# Antibody replacements against an Erythrobacteraceae short chain dehydrogenase-like protein

The target is a short chain dehydrogenase-like proteobacteria domain-containing protein from Erythrobacteraceae.

Target sequence: MAEVYSIDDLPAVPLDAAAAFQESHLQPIRDLLSGDAAALVVVLPPAPKDHDDWRRAIARDLGRAFAPKRVNVIARGSDRATGKLVEYLGGAPGITGQYLPTHD

Starting Fv, numbered sequentially along each chain: VH: QVQLVQSGAEVKKPGASVKVSCKASGYGFILHPISWVRQAPGQGIEWMGWIYPLYGPTNYAQKVQGRVTMTTDRSTSTAYMDLRSLRSDDTAVYYCARDTGAFVPSKPPYNGMVVWGQGTTVTVSS VL: DVVMTQSPLSLPVTLGQPASISCRSSQSLVHSNGNTYLNWFQQRPGQSPRRLIYKASNRASGVPDRFSGSGSGTDFTLKISRVEAEDVGFYYCMQNLQAPLTFGGGTKVEIK

Folding the sequences together gives this model.
Amino acid sequence: MAEVYSIDDLPAVPLDAAAAFQESHLQPIRDLLSGDAAALVVVLPPAPKDHDDWRRAIARDLGRAFAPKRVNVIARGSDRATGKLVEYLGGAPGITGQYLPTHD
Amino acid sequence: QVQLVQSGAEVKKPGASVKVSCKASGYGFILHPISWVRQAPGQGIEWMGWIYPLYGPTNYAQKVQGRVTMTTDRSTSTAYMDLRSLRSDDTAVYYCARDTGAFVPSKPPYNGMVVWGQGTTVTVSS
Amino acid sequence: DVVMTQSPLSLPVTLGQPASISCRSSQSLVHSNGNTYLNWFQQRPGQSPRRLIYKASNRASGVPDRFSGSGSGTDFTLKISRVEAEDVGFYYCMQNLQAPLTFGGGTKVEIK
Repeated sequence: MAEVYSIDDLPAVPLDAAAAFQESHLQPIRDLLSGDAAALVVVLPPAPKDHDDWRRAIARDLGRAFAPKRVNVIARGSDRATGKLVEYLGGAPGITGQYLPTHD
Repeated sequence: QVQLVQSGAEVKKPGASVKVSCKASGYGFILHPISWVRQAPGQGIEWMGWIYPLYGPTNYAQKVQGRVTMTTDRSTSTAYMDLRSLRSDDTAVYYCARDTGAFVPSKPPYNGMVVWGQGTTVTVSS
Repeated sequence: DVVMTQSPLSLPVTLGQPASISCRSSQSLVHSNGNTYLNWFQQRPGQSPRRLIYKASNRASGVPDRFSGSGSGTDFTLKISRVEAEDVGFYYCMQNLQAPLTFGGGTKVEIK
């Protein structure tokens, strides 16, 4: 099973959201990845498409920095869709560094 | 805003059961463990266990193992704590609290109890 | 189980003066990742507990800066630099390094 790091809210403006992620959330994610976990799913709040670039960049950088551990990032949807995607990523060897939206 | 709202006070006789509910709102319910604790009158706080709604595993304190069942209902974003075979020393205020951070089935969450419900008073008297 | 021992059990304080509460654990609370899994909670009369401090020294969001935590290993201290009337209540330390999660016995802070 993958570990999960869920972020409730981020600022609405993409530059501010990226800054808040780095300031408040990056170190807890590093702490988790320093432990026993083989895989982590980072769950971000829903956001408009103008957040996609920084979210993909963070996902890629985390996947590279912590290989061979798998790190993927998703945008939260419904509990059902989010749960399915977390379970998929936890059991998907070779999938890392991805940013994926949830779909209902 | 993140909230946990618990069911109302209960009065029970020894040997009965009680089921306390904890309705969550304002966050992704399946993404965070829920811990249950209790506080007897004039006493400190005792941890009872936790449940992780996404995967379903539970961890119960030894003192209540075998008498407690923790469950969730994803459709209502509600966690439940069912305590059976009640004794007078189960009289307490029961709290649910949301944990954050990573999930590991056999280990506690790293950040602790961030958001607390308002409490549910359970009185067990003969 | 990790035993958490608080002192004092009762702490009468004067408004505007500092207060200090000690917590000792029966074993180290330092995880192999370097973090110390010790928390402090405040419970005002008639209210649910609220988290003040996590990872021994980090102040939780919305907690006034007059609260600070220190220590490592097995010995920890919560300090209130200048006690206010709203600080009356019980204070608990709690370890979340391992299950079962265990709390100190509590410290009652009251204004003399």

Every structure and binding outcome here comes from computation rather than measurement.

## CDR-H3 and the target's N-terminus

Round 1 combines VH Y55F, A102F and V104H with VL K55N. VH Tyr55 rests on target Met1 and hydrogen-bonds to the Ala2 backbone, VH Ala102 meets target Glu3 and Leu32, VH Val104 also meets Glu3, and VL Lys55 pairs with target Asp31. Is this variant worth pursuing?

Prediction: No, it is expected to bind worse. The model cannot place it reliably. Removing a hydrogen-bonding hydroxyl and a salt-bridging charge may both contribute.

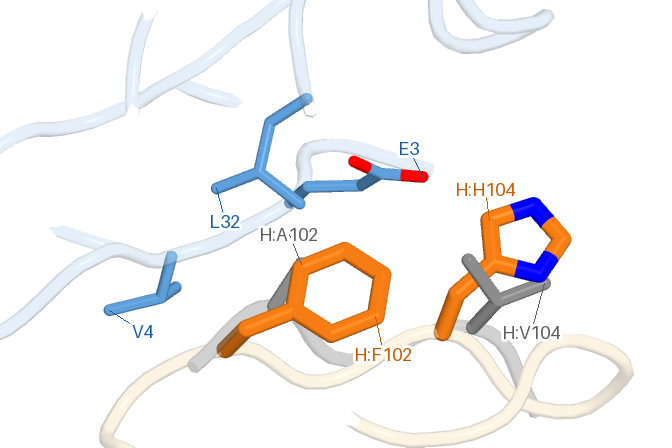
VH A102F and V104H, old side chains gray and new ones orange, with target Glu3, Val4 and Leu32 in blue. Only one of the repeated predictions is pictured each time, with dashes for its possible hydrogen bonds; the discussion ignores those that don't recur across predictions.

Round 2 makes VH V104S alone, where valine lies against target Glu3. Should we expect it to keep, gain or lose binding?

Prediction: It is likely to gain binding, and becomes the parent sequence. Serine still meets Glu3, VH Gly101 gains a backbone hydrogen bond with target Ser6, and VH Ala102 reaches target Tyr5, although VH Lys107 loses its salt bridge to target Asp36. A small polar residue may let the loop settle along this strand.

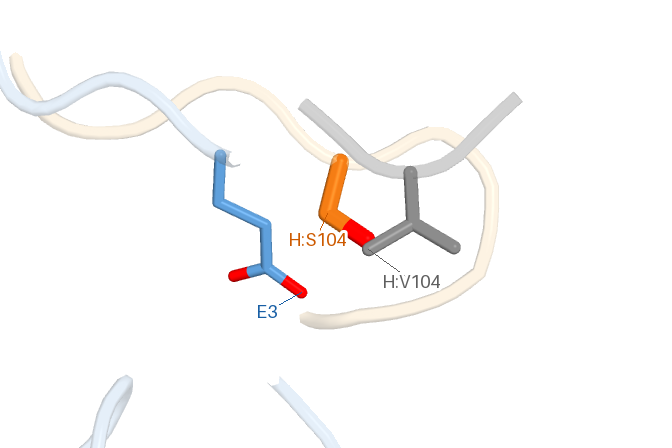
VH V104S with target Glu3.

## Around the target's aspartates

Round 3 makes VH G28Y and I30Q with VL N35Y. VH Gly28 grazes target Arg76 and Asp79, VH Ile30 leans on that aspartate, and VL Asn35 hydrogen-bonds to target Asp31. Would I regret ordering this?

Prediction: Probably, as modelled binding gets far worse. Both new VH residues engage Asp79, but VL Tyr35 loses the hydrogen bond. VH Leu31 also leaves target Arg76 and Thr82, and VH Leu54 leaves target Gly83, suggesting that added bulk displaces useful packing.

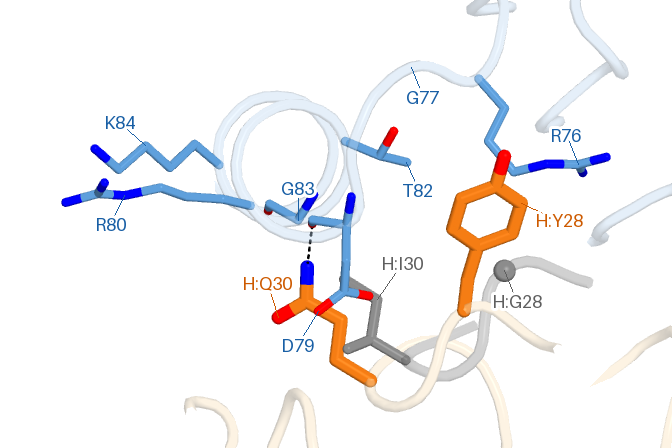
VH G28Y and I30Q with target Arg76, Asp79, Thr82 and Gly83.

Round 4 pairs VH K107R and Y110E. The lysine lies against target Gly35, the tyrosine against target Leu32. Does complementarity improve?

Prediction: No, computed binding worsens. VH Arg107 forms a salt bridge with target Glu3, but VH Glu110 sits near the similarly charged target Asp31. Repulsion could explain why the VL Lys55 salt bridge and VH Gly101 backbone bond disappear.

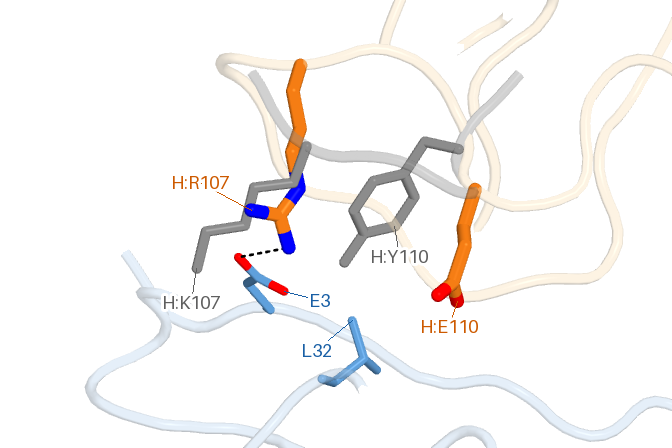
VH K107R and Y110E with target Glu3 and Leu32, the old binder overlaid on the new pose.

## CDR-H1, CDR-H2 and their neighbours

Round 5 makes VH I30R, L31S and H32R. The isoleucine contacts target Asp79, the leucine nestles among target Ser6, Val43, Arg76 and Thr82, and the histidine brushes target Ser6 and Asp8. Is the combination worth pursuing?

Prediction: No, expected binding is far worse. No dependable arrangement emerges. Serine probably cannot fill the leucine's space, though either arginine could also be responsible.

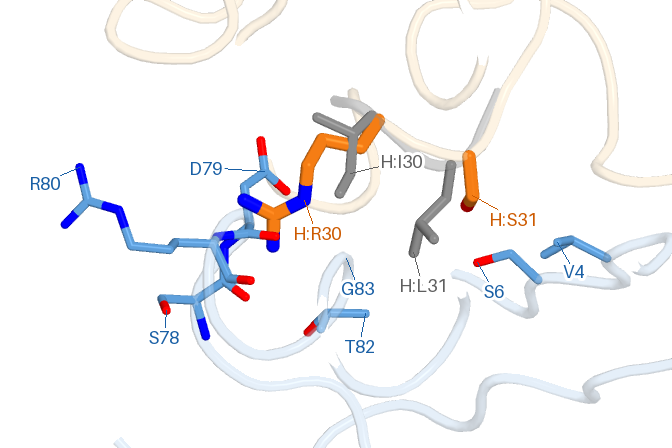
VH L31S and I30R with target Ser6, Asp79 and Thr82, the variant overlaid on the earlier pose.

Round 6 combines VH I30D and H32S with VL K55H. The old residues respectively lean on target Asp79, skim target Ser6 and Asp8, and pair with target Asp31. Is binding likely to hold, rise or fall?

Prediction: It is likely to fall sharply. The complex is too uncertain to read, but putting an acid beside Asp79 while removing the lysine's charge near Asp31 is plausibly costly.

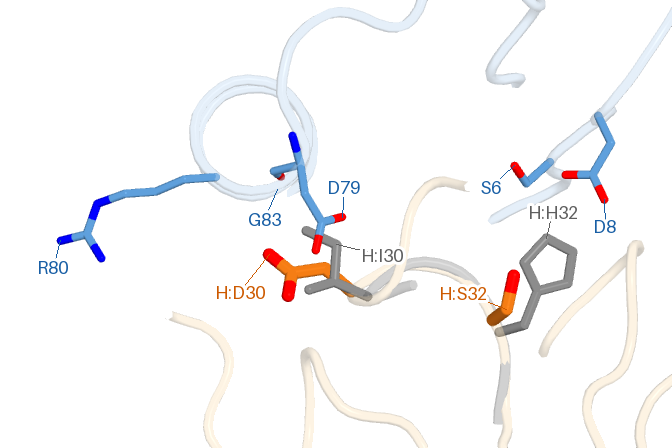
VH I30D and H32S with target Ser6, Asp8 and Asp79.

Round 7 makes only VH L54D, where leucine covers Gly83 and Val86 on a target helix. Is this an order I would regret?

Prediction: Probably, since predicted binding is far worse. This single replacement leaves no convincing docking position. The nonpolar helix surface likely offers a carboxylate nothing in return for shedding its water.

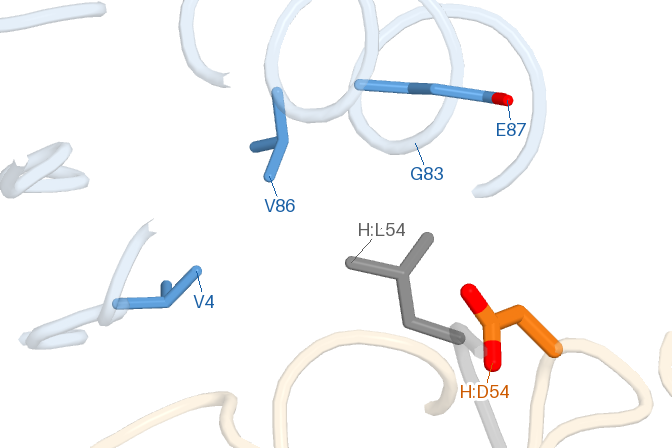
VH L54D with target Val4, Gly83, Val86 and Glu87.

## Along the target's first strand and nearby helix

Round 8 introduces VH G56A, T100H and N111Y, at positions with no persistent target contact. Do they improve complementarity?

Prediction: Yes, modelled binding improves, and all three join the parent sequence. VH His100 brushes target Tyr5, while the other two still lack stable partners. These contacts do not explain the gain.

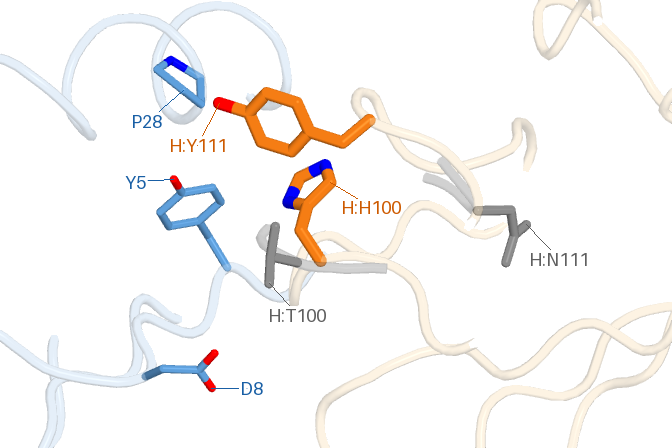
VH T100H and N111Y with target Tyr5, Asp8 and Pro28.

Round 9 makes VH Y52L, Y55W and A102S with VL N33I. VH Tyr52 grazes target Val4, VH Tyr55 holds target Met1 and Ala2, VH Ala102 meets target Tyr5, and VL Asn33 skims target Asp31. Does this variant merit pursuit?

Prediction: No, it is computed to bind far worse. VH Trp55 trades the Met1 contact and Ala2 hydrogen bond for Val4, and VH Leu31 loses target Arg76 and Thr82. The larger ring may shift the fit, but its effect is not isolated.

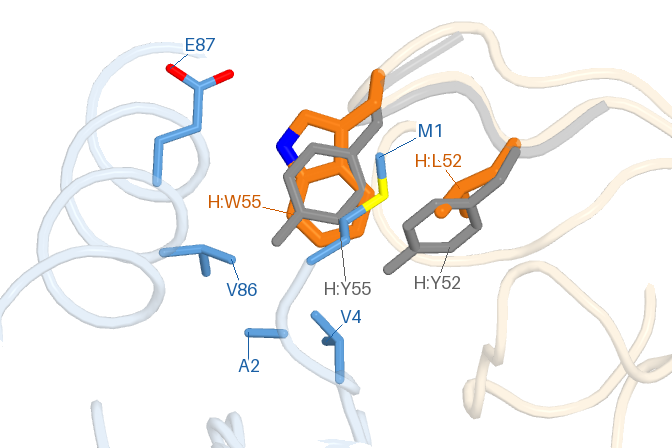
VH Y55W and Y52L with target Met1, Ala2 and Val4.

Round 10 combines VH F29M, G101S and Y110F with VL N33D. VH Phe29 grazes target Asp79, VH Gly101 bonds to the target Ser6 backbone, VH Tyr110 covers target Leu32, and VL Asn33 brushes target Asp31. Should it keep, gain or lose binding?

Prediction: It is likely to lose binding. VH Met29 and Ile30 gain backbone hydrogen bonds to Asp79, but the other replaced positions disengage. Hydrogen bonds from VH His32 to target Asp8 and VL Asn35 to target Asp31 also vanish. Gains at one edge apparently cannot cover the losses elsewhere.

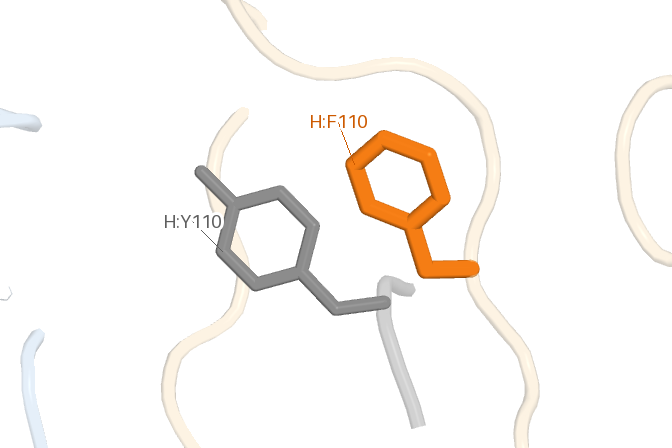
VH Y110F, the old binder overlaid on the new pose, with no target residue near enough to draw.

Round 11 makes VH Y27R, L31I and Y110T. VH Tyr27 skims target Asp8, VH Leu31 sits among target Ser6, Val43, Arg76 and Thr82, and VH Tyr110 rests on target Leu32. Would I regret choosing it?

Prediction: Probably, as expected binding drops steeply. VH Ile31 keeps only Val43, and VH Thr110 scarcely reaches Leu32. Target Asp8 gains VH His100 but loses its bonds to VH His32 and Arg98, and VH Tyr55 loses its hydrogen bond. Isoleucine's earlier branching may fit poorly, though the other replacements could matter too.

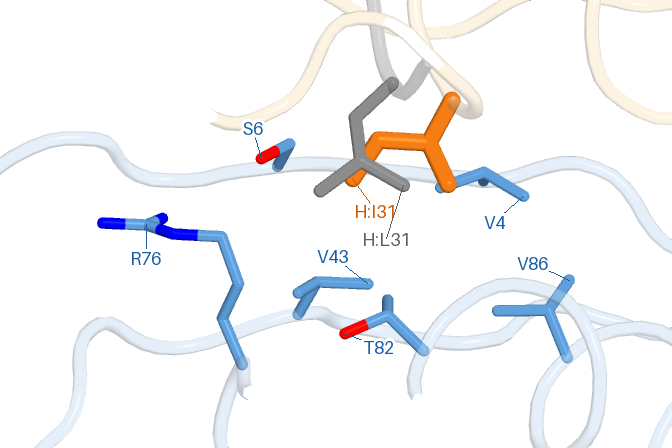
VH L31I with target Ser6, Val43, Arg76 and Thr82.

## In and around the VH contact loops

Round 12 pairs VH P57T and M113L, where neither old residue touches the target consistently. Does the interface fit better?

Prediction: Yes, computed binding improves, and both enter the parent sequence. VH Thr57 just reaches target Met1, while VH Leu113 has no lasting contact. Removing proline might relax CDR-H2, but the contacts reveal little.

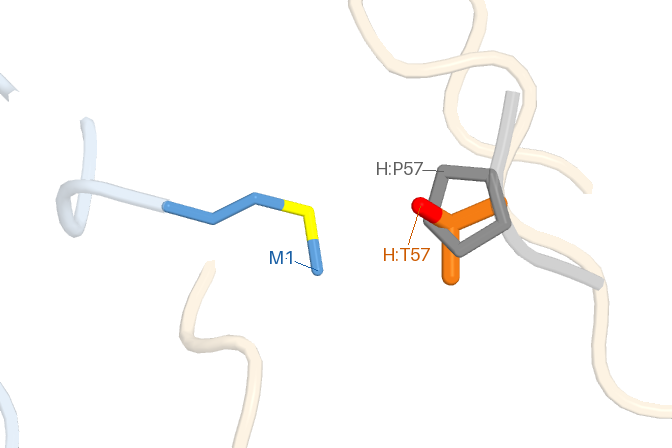
VH P57T with target Met1.

Round 13 makes VH K107R and P109S, at positions without stable target contact in the parent sequence. Is this pair worth pursuing?

Prediction: No, it is modelled to bind worse. VH Arg107 only grazes target Leu32 and VH Ser109 finds no partner, leaving the loss unexplained.

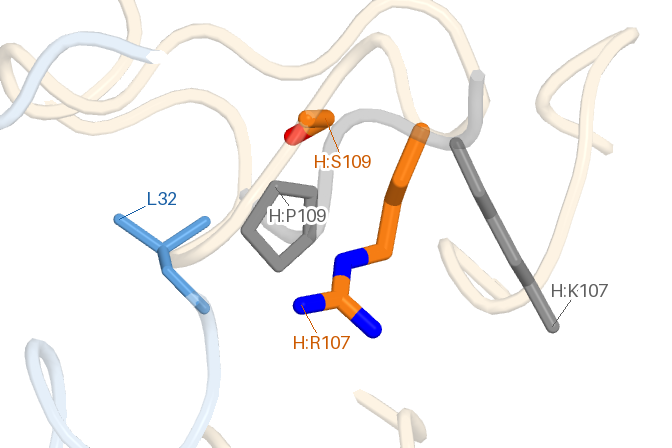
VH K107R and P109S with target Leu32.

Round 14 combines VH P33A and P109S with VL V30L, all at positions lacking regular target contact. Is binding expected to hold, strengthen or weaken?

Prediction: It is likely to stay about the same, and the parent sequence is retained. The new residues also fail to engage the target, which may be why they are tolerated.

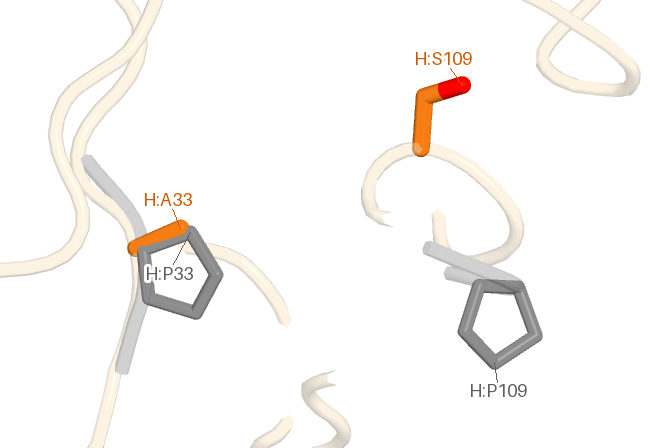
VH P109S and P33A, the old binder overlaid on the new pose, with no target residue within drawing range.

Round 15 makes VH L31H and L54E. The first leucine contacts target Ser6, Val43, Arg76 and Thr82, the second target Gly83 and Val86. Would ordering it bring regret?

Prediction: Probably, because predicted binding is far worse. No reliable complex forms in the model. As rounds 5 and 7 also suggest, this patch seems to disfavor polar replacements.

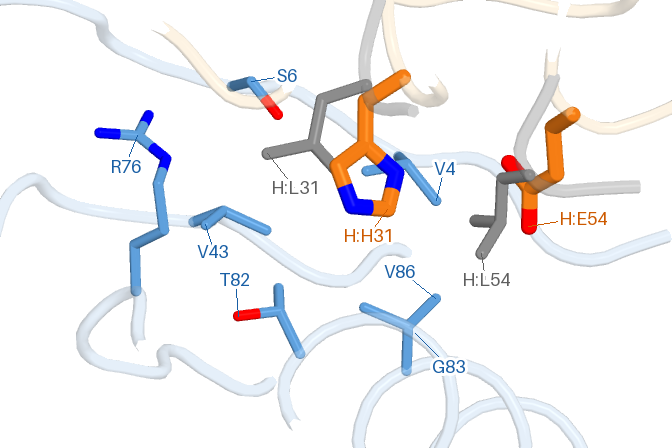
VH L31H and L54E with target Val43, Thr82, Gly83 and Val86.

Round 16 makes VH H32V, P33A, K107R and P109S. The histidine hydrogen-bonds to target Asp8, and the others have no persistent partner. Does complementarity improve?

Prediction: Yes, modelled binding improves, and all four are kept. VH Val32 gives up the hydrogen bond and brushes target Ser6, while the other three remain unengaged. VH Leu31 exchanges target Arg76 for Val4, VH Leu54 adds target Glu87, and VH Thr57 settles on target Met1. Adding H32V and P33A reverses the result of round 13, perhaps by reseating CDR-H1, but neither can be credited alone.

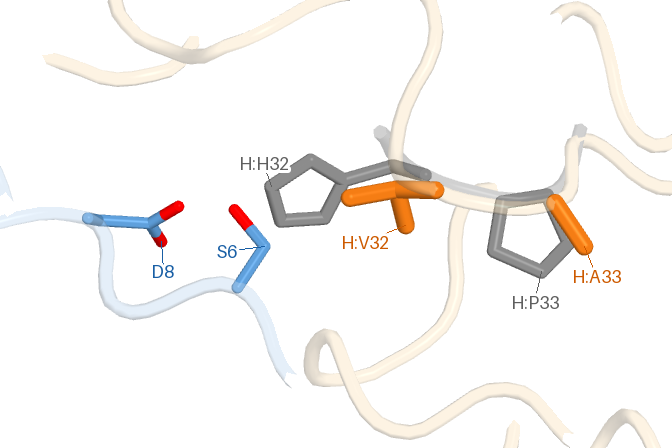
VH H32V and P33A with target Ser6 and Asp8.

## The whole interface

The best design comes from round 16 and is predicted to bind far better than the start, with a confidently modelled interface. It carries VH H32V, P33A, G56A, P57T, T100H, V104S, K107R, P109S, N111Y and M113L.

Final sequence: VH: QVQLVQSGAEVKKPGASVKVSCKASGYGFILVAISWVRQAPGQGIEWMGWIYPLYATTNYAQKVQGRVTMTTDRSTSTAYMDLRSLRSDDTAVYYCARDHGAFSPSRPSYYGLVVWGQGTTVTVSS VL: DVVMTQSPLSLPVTLGQPASISCRSSQSLVHSNGNTYLNWFQQRPGQSPRRLIYKASNRASGVPDRFSGSGSGTDFTLKISRVEAEDVGFYYCMQNLQAPLTFGGGTKVEIK

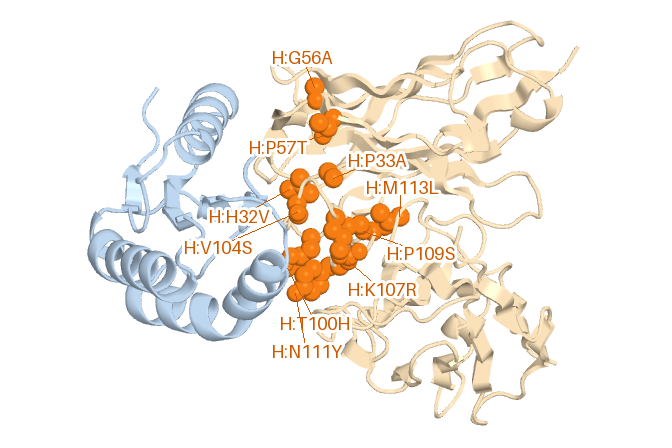
The final complex, target pale blue and binder pale orange, with side chains that differ from the start as orange spheres.

The predictions favor leucines at VH 31 and 54, against the target patch around Val43, Thr82, Gly83 and Val86, though only VH 54 is tested alone. They also favor a CDR-H3 that lies along the target's first strand. There, VH Gly101 and Phe103 make backbone bonds to target Ser6 and Val4, and the small, polar VH Ser104 hydrogen-bonds to target Glu3.

Around this core, the favored design uses rings: VH Tyr55 at target Met1 and Ala2, and VH His100, Tyr110 and Tyr111 across target Tyr5, Pro28, Asp31 and Leu32. Target acids receive complementary partners, VH Arg98 for Asp8 and VL Lys55 and Asn35 for Asp31.

The predictions argue against an acid at VH 54. With less certainty, because those replacements come in groups, they also disfavor polar or beta-branched residues at VH 31, acids facing target Asp31 or Asp79, and extra bulk that unseats the two leucines.